# Interface swaps in a minibinder against a winged helix-turn-helix regulator

The target is a winged helix-turn-helix transcriptional regulator from Synechococcales.

Target sequence: MDYPASTLRRAQRAMVCSPFQKVLFEVMCDRSISLQTIAGAPGVQHRYTDRELPEPRVESALLWLIQVGVLRREVDGQGLTDSFRLTPLGRQLVAQPASALEGTEPSRIDWLRDTWSRWLRGRL

Starting binder sequence: DDDDFSDMDEEEFEDMLELLAAILDIEDPHERRILAQFIRAYRQGRAAFERFLRRFKNPIVKFIFRVMAKFLNELRREYRRRRAR

A model of the two together, with the target as the first chain:
């Protein structure tokens, strides 16, 4: 699937600026992961985050990744779950060389762009 | 010198608005208006800037604008260095 360059940049920037480590996205290539497993001590234990994050903060970050097209909620026979999975866009971004995601620290400009888009765009 | 929010003429204001919008990838007219309001409040001084921040309930949004003000200080120093008196 070919995505517009702006779509790819926005999504990649959101992934890089997220509190989540690449290992979370790599596991999501194989299965959905629950909010409970990413938040708190379990998240650090699995190396999904560098520090324990409360569920509301983790969910907010996951919802942003849904909005930029990297993730979606998993569905089952009863509807939406508290589990999250990669979209085709997300799989494409994870498939990039490891240095593209792990070797790049977000610049202050990247952080400002992501933060403006996340917290101000569409809310004003 | 970095805490001085004042002393920005209309040419510098417009240049800062366009520079910041380009840096932040802001194209939406409504978002550009908020950015302009931010720079105007910044220009008017600390009291005006703090009043601007009180318009927003979310402390994350307030923090974002405080970070942007410091970033704007840096941009203005470079801008003024290049623009000869």
């Amino acid at each position: 699937m070919d995505y517009p360059a702006s779509t790819l940049r926005r999504a990649q920037r959101a992934m890089v600026c997220s509190p989540f480590q690449k290992v979370l996205f790599e596991v999501m290539c194989d299965r959905s992961i629950s909010l409970q497993t990413i938040a708190g001590a379990p998240g650090v234990q699995h190396r999904y985050t560098d520090r324990e994050l409360p569920e509301p903060r983790v969910e907010s970050a996951l919802l942003w990744l849904i909005q930029v097209g990297v993730l979606r909620r998993e569905v089952d026979g009863q509807g939406l779950t508290d589990s999250f999975r990669l979209t085709p866009l997300g799989r494409q971004l994870v498939a990039q060389p490891a240095s593209a995601l792990e070797g790049t620290e977000p610049s202050r400009i990247d952080w400002l762009r992501d933060t403006w888009s996340r917290w101000l765009r569409g809310r004003l | 010198d970095d805490d001085d929010f004042s002393d920005m003429d209309e040419e510098e204001f417009e240049d800062m608005l366009e520079l910041l919008a380009a840096i932040l990838d802001i194209e939406d007219p409504h978002e550009r208006r908020i950015l302009a309001q931010f720079i105007r409040a910044y220009r008017q001084g600390r009291a005006a800037f703090e009043r601007f921040l009180r318009r927003f309930k979310n402390p994350i949004v307030k923090f974002i604008f405080r970070v942007m003000a410091k970033f704007l200080n840096e941009l203005r120093r470079e801008y003024r260095r290049r623009r000869a008196r």

Every structure and outcome here reflects how a prediction model sees the interface, and none is a laboratory measurement.

## I26H+F63Q

The binder's loop residue I26 rests against target W116, and F63 in helix 4 against target W111. Swapping both is predicted to weaken binding, so the start remains the working design. The variant has no reliable pose. Polar side chains probably cover the tryptophans less well, though either swap could be responsible.

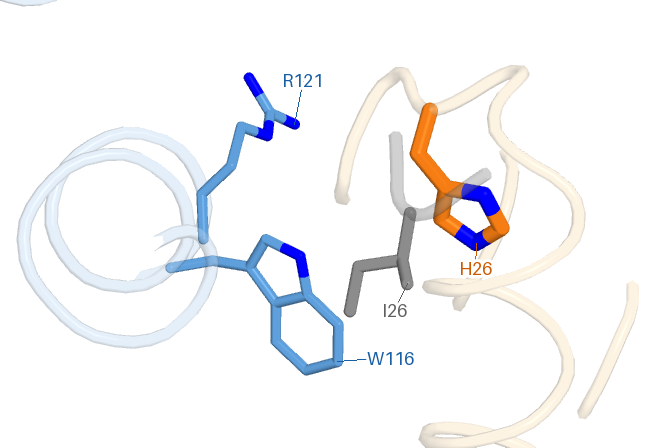
I26H beside target W116 and R121, with the old side chain gray, the new one orange and target residues blue. Throughout, dashed lines are the polar contacts of just the one model drawn; only those that persist from model to model count as bonds in the text.

## D25E

Binder loop residue D25 makes a backbone hydrogen bond with target R121. With glutamate here, computed binding goes up, and this becomes the working design. E25 forms salt bridges with target R9, R13 and R113 and also lies against R113. The extra methylene likely brings the same negative charge within reach of this arginine cluster.

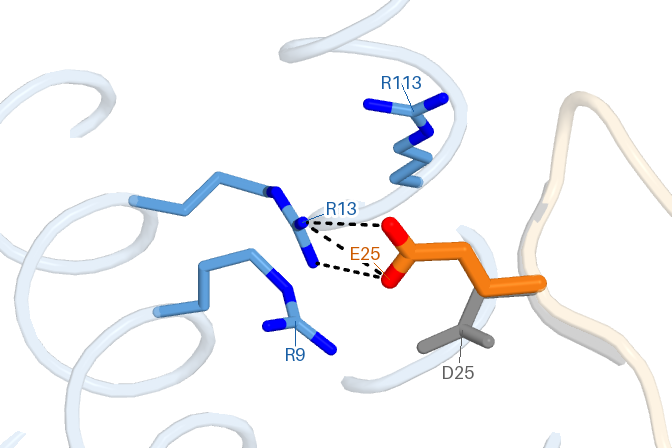
D25E with target R9, R13 and R113.

## E31Y

E31, in binder helix 2, nestles against target W116 and R121, hydrogen-bonding to the first and forming a salt bridge with the second. Tyrosine is expected to hurt badly and is not kept. No dependable pose emerges, but a bulky neutral ring presumably cannot replace a carboxylate that serves both partners.

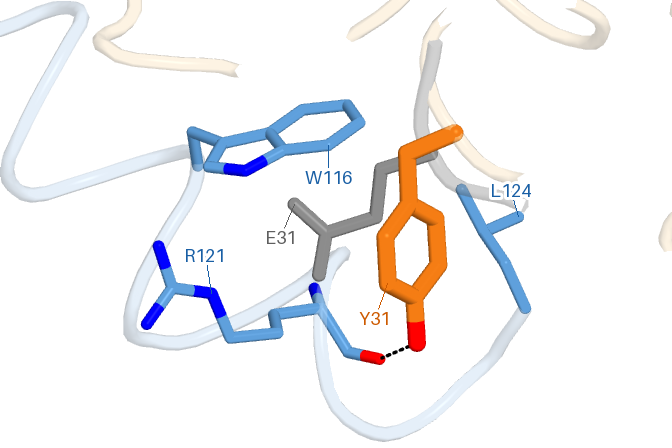
E31Y near target W116, R121 and L124.

## I26F+F65L

Binder I26 touches target W116, while F65 in helix 4 touches target W116 and L120. The pair severely underperforms the working design in silico. The binder's placement becomes uncertain. Both swaps stay hydrophobic, which suggests that shape matters at one or both positions.

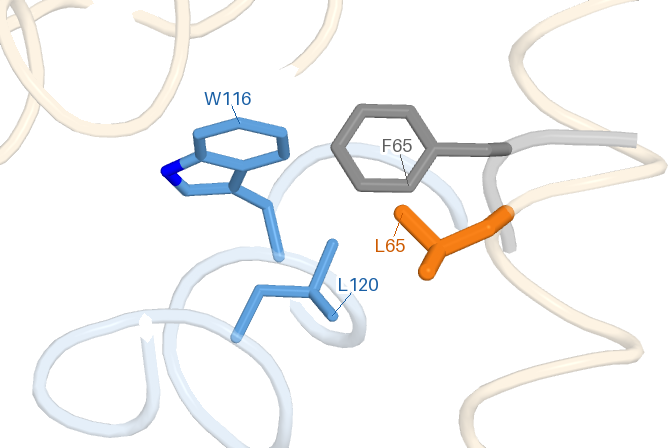
F65L with target W116 and L120.

## I23V+E31K

I23, in binder helix 1, contacts target I109 and makes a backbone hydrogen bond with target R113. Binder E31 engages target W116 and R121. Computed binding goes down sharply with these swaps, and both are dropped. There is no trustworthy pose. A positive charge beside R121 is the likelier cause, although valine may contribute.

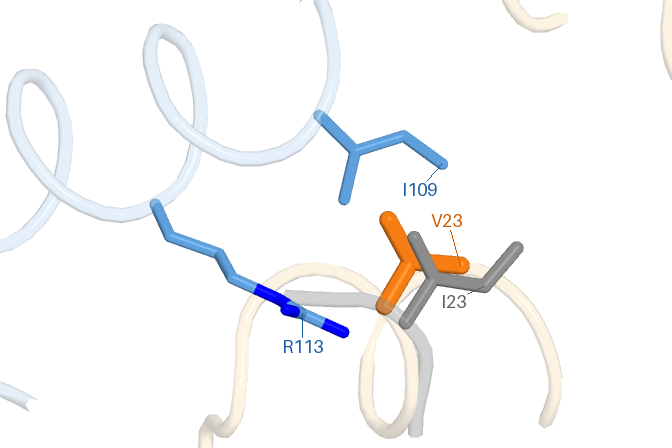
I23V, laid onto the earlier design's pose, with target I109 and R113.

## E25K

This swap reverses the charge of binder E25, which pairs with target R9, R13 and R113. It is predicted to diminish binding greatly, so E25 stays. The model finds no convincing arrangement, plausibly because lysine trades the salt bridges for repulsion.

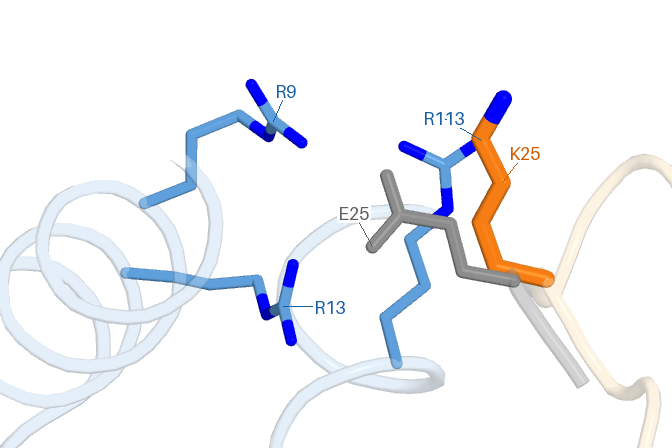
E25K with target R9, R13 and R113.

## E31Y+F71Y

Tyrosine replaces both binder E31, the partner of target W116 and R121, and helix 4's F71, which leans on target L112. The variant falls far below the working design in silico and lacks a reliable pose. E31Y alone already causes a large drop, so this says little about F71Y.

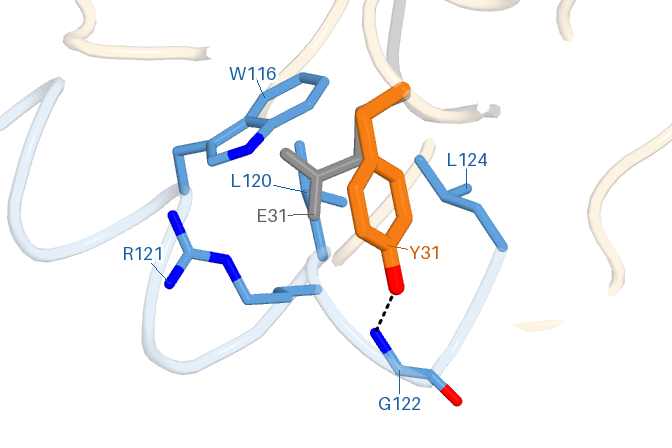
E31Y among target W116, L120, R121, G122 and L124.

## I23Q+Y42K

Binder I23 touches target I109 and has a backbone hydrogen bond with target R113, whereas Y42 in helix 2 has no consistent target contact. Together the swaps are predicted to strengthen binding, and both enter the working design.

Q23 keeps the backbone bond but leaves I109. Elsewhere, binder L35 now meets target W116, and binder V67 reaches target R108 and L112. The helices may settle differently, but the contacts do not reveal which swap helps.

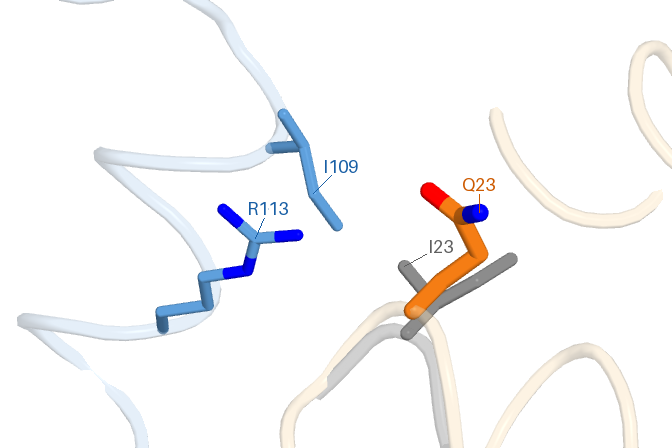
I23Q with target I109 and R113.

## E25M+F65I

Binder E25 pairs with the target's arginine cluster, and binder F65 now sits against target W116. Replacing them sends computed binding steeply down, and neither swap is kept. The pose is unresolved. Methionine cannot form the salt bridges, and branched isoleucine may fit W116 less well than a flat ring.

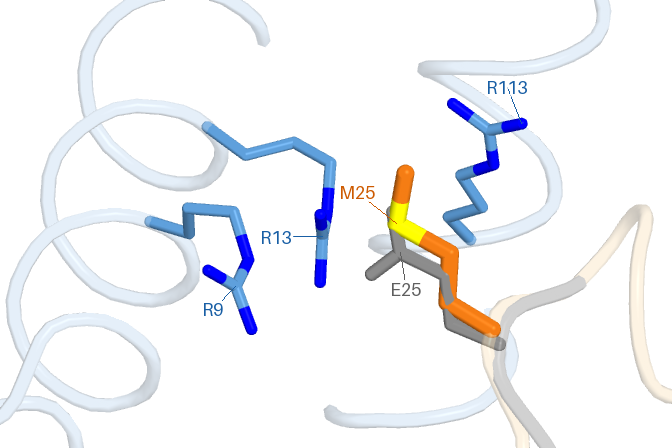
E25M with target R9, R13 and R113.

## L24M+E31K

L24 in binder helix 1 contacts target L112, while binder E31 bonds with target W116 and R121. This combination is expected to hurt severely and is set aside.

M24 touches both L112 and W116, and binder F56 gains target L124. K31 still lies against W116 but loses the hydrogen bond and all contact with R121. The added nonpolar contact apparently cannot make up for those polar interactions.

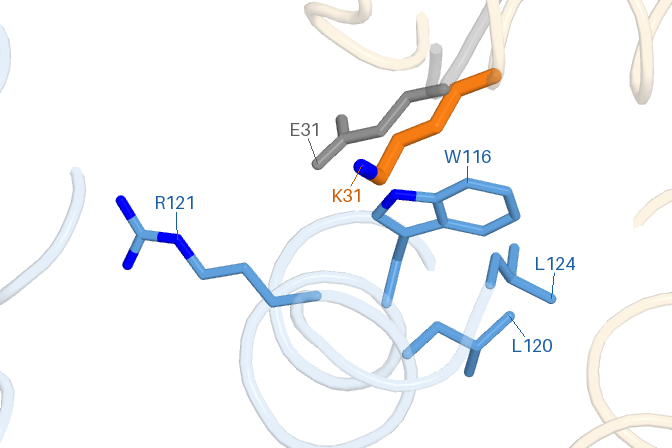
E31K near target W116, L120, R121 and L124.

## E31T+F56R

Binder E31 holds target W116 and R121, while loop residue F56 only grazes target L124. The variant underperforms by a wide margin in silico, leaving the working design unchanged. No clear pose results. Threonine is short and uncharged, and another arginine may be unwelcome on this arginine-rich surface.

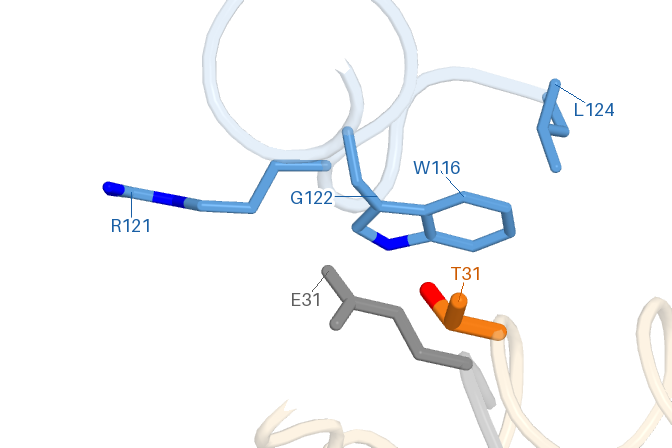
E31T near target W116, R121, G122 and L124.

## E31K+M68Y

Binder E31 and helix 4's M68 both touch target W116, and E31 also pairs with target R121. The swaps are predicted to weaken binding greatly and are discarded. The complex cannot be modelled with confidence. Every variant lacking E31 so far fares similarly, so M68Y cannot be judged separately.

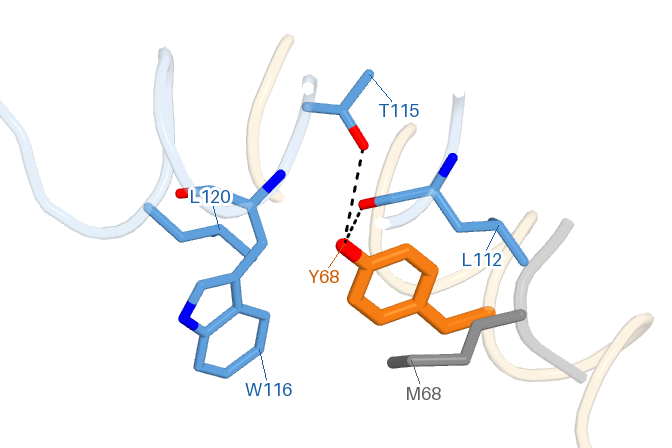
M68Y with target L112, T115, W116 and L120.

## I64M+M68L

In binder helix 4, I64 contacts target T115, W119 and L120, and M68 contacts target W116. This pair is predicted to boost binding and is carried into the working design.

M64 now lies across target W111, T115 and W116, while L68 meets target L112. Binder L24 and I34 gain target W116, and binder F56 gains target L120. Binder V61 loses L120, and binder H30 loses its hydrogen bond to the backbone of target L124. The benefit probably comes from repacking around W116, with neither swap isolated.

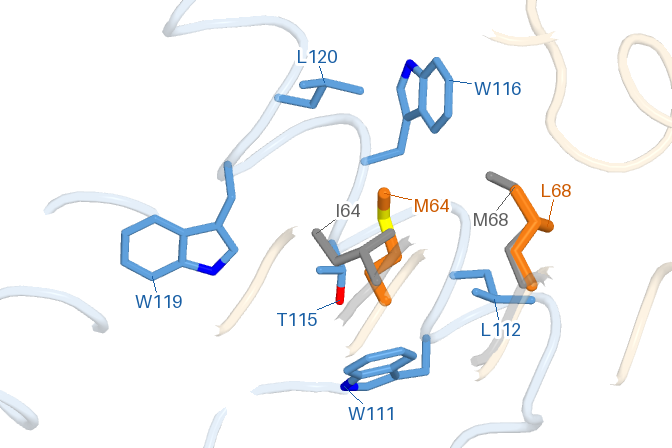
I64M+M68L with target W111, L112, T115, W116, W119 and L120.

## N58L+F63K

Binder loop residue N58 just brushes target W119, and binder F63 rests on target W111. Computed binding goes far down when both change, so neither swap is retained. No credible pose remains. Lysine likely makes a poor substitute for the ring against W111, consistent with the F63Q variant, though each includes a second swap.

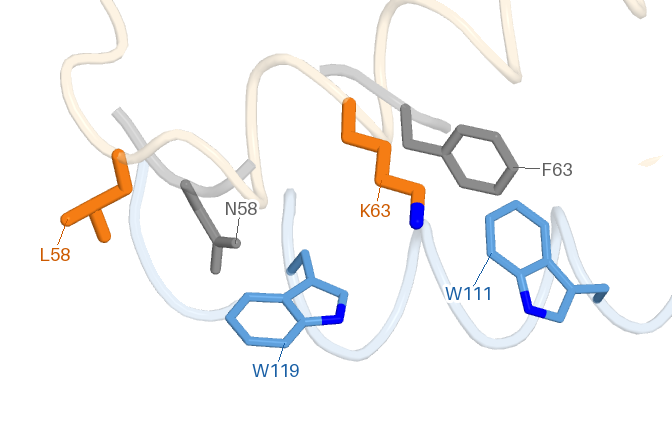
N58L+F63K with target W111 and W119.

## M64F

Binder M64 spans target W111, T115 and W116. Phenylalanine leaves computed binding about level, and M64 stays.

F64 adds target L112 and L120, while binder E31 gains target L124 and binder V61 shifts from target W119 to L120. However, binder L24 loses W116 and binder F56 loses L120. The larger ring seems to redistribute packing without improving it.

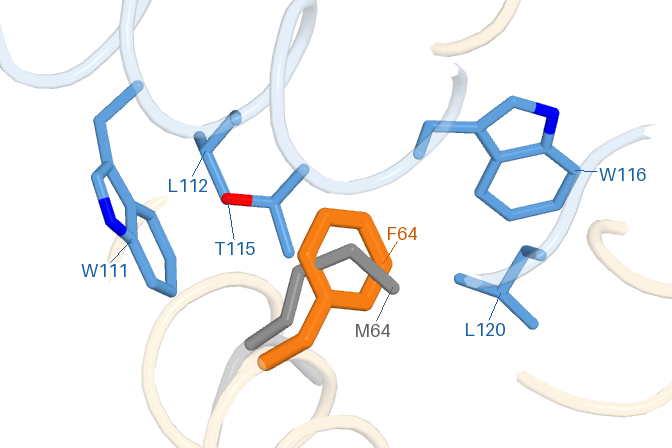
M64F with target W111, L112, T115, W116 and L120.

## L24Q+M64L

Binder L24 contacts target L112 and W116, and binder M64 contacts target W111, T115 and W116. The variant is predicted to diminish binding sharply and is dropped.

Q24 only skims target L112 and R113, L64 trades W111 for target L120, and binder V67 loses target R108. Losing hydrophobic cover at position 24 is a plausible cause, but M64L may share the cost.

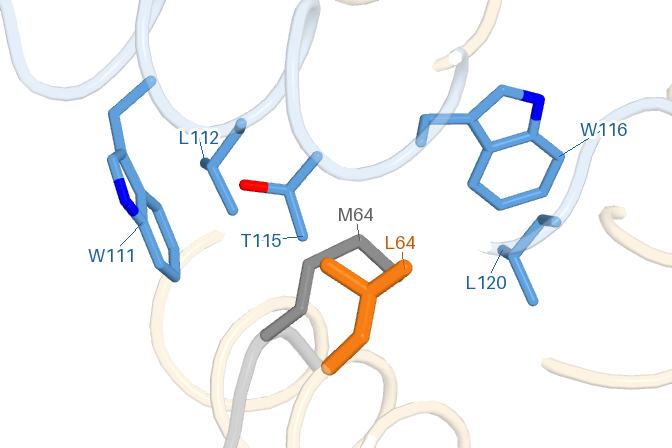
M64L with target W111, L112, T115, W116 and L120.

## L35F+F71I

L35 in binder helix 2 touches target W116, and binder F71 now covers target R108, I109 and L112. These swaps are expected to hurt greatly, so the working design stands.

F35 keeps W116 and binder V61 gains target L120, but I71 no longer reaches L112. That gap, or crowding by the larger F35, might matter, though such small contact changes do not fully explain the drop.

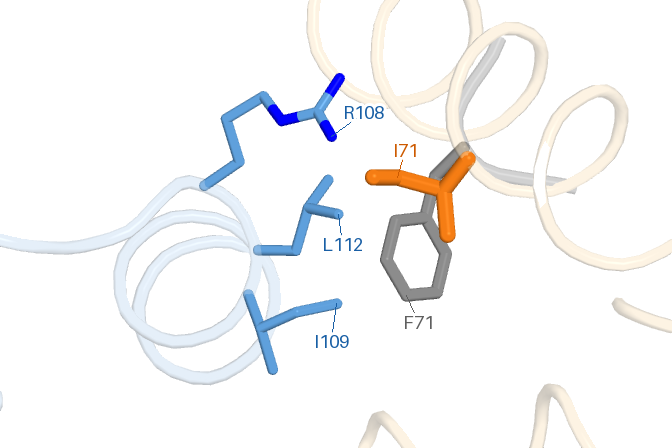
F71I with target R108, I109 and L112.

## I26L

Binder I26 lies against target W116. With leucine, predicted binding is essentially unchanged, and I26 is retained. L26 makes the same contact, suggesting that either aliphatic shape fits.

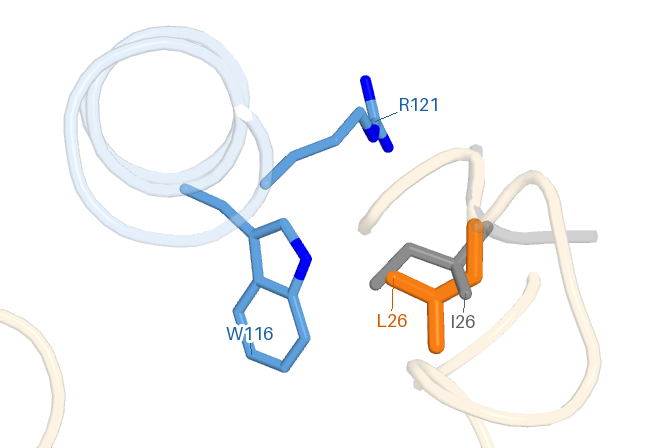
I26L beside target W116 and R121.

## M64F+F71Y

Binder M64 meets target W111, T115 and W116, and binder F71 meets target R108, I109 and L112. The variant roughly matches the working design in silico and is not adopted.

Y71 keeps the same partners, so its hydroxyl appears tolerated. F64 again adds target L112 and L120, while binder L24 loses W116 and binder V61 moves from target W119 to L120. The gains and losses probably offset each other.

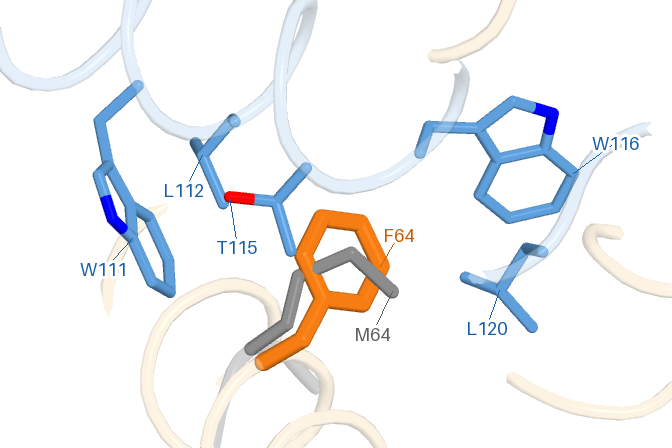
M64F among target W111, L112, T115, W116 and L120.

## D25E+I23Q+Y42K+I64M+M68L

The best design in the series carries these five swaps and far outperforms the start in silico, with a confidently predicted interface.

Final binder sequence: DDDDFSDMDEEEFEDMLELLAAQLEIEDPHERRILAQFIRAKRQGRAAFERFLRRFKNPIVKFMFRVLAKFLNELRREYRRRRAR

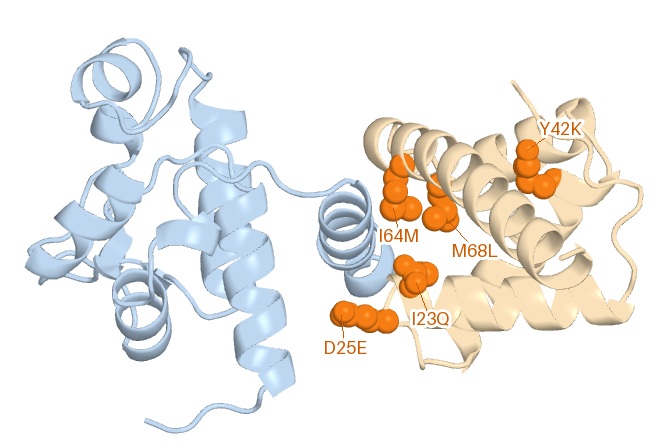
The whole final complex, with the target pale blue, the binder pale orange and side chains that differ from the start as orange spheres.

## What this target wants from a binder

The predictions favor acidic side chains around a closely fitted hydrophobic patch. Binder position 25 does best with glutamate, which reaches target R9, R13 and R113. Position 31 also favors glutamate, for target W116 and R121. Binder E74 pairs with target R108 but is untested.

The hydrophobic patch centers on target W116, surrounded by binder L24, I26, I34, L35, M64 and F65. Binder F63 covers target W111, while binder V67, L68 and F71 gather on target L112. The modelled interface accepts isoleucine or leucine at 26, methionine or phenylalanine at 64, and phenylalanine or tyrosine at 71. Position 23 keeps its backbone hydrogen bond without needing a hydrophobic side chain.

The predictions argue most clearly against replacing E31 or reversing the charge at 25. Paired swaps give less direct warnings against polar residues at 24, 26 or 63, larger rings at 26 or 35, and loss of the aromatic ring at 65 or 71.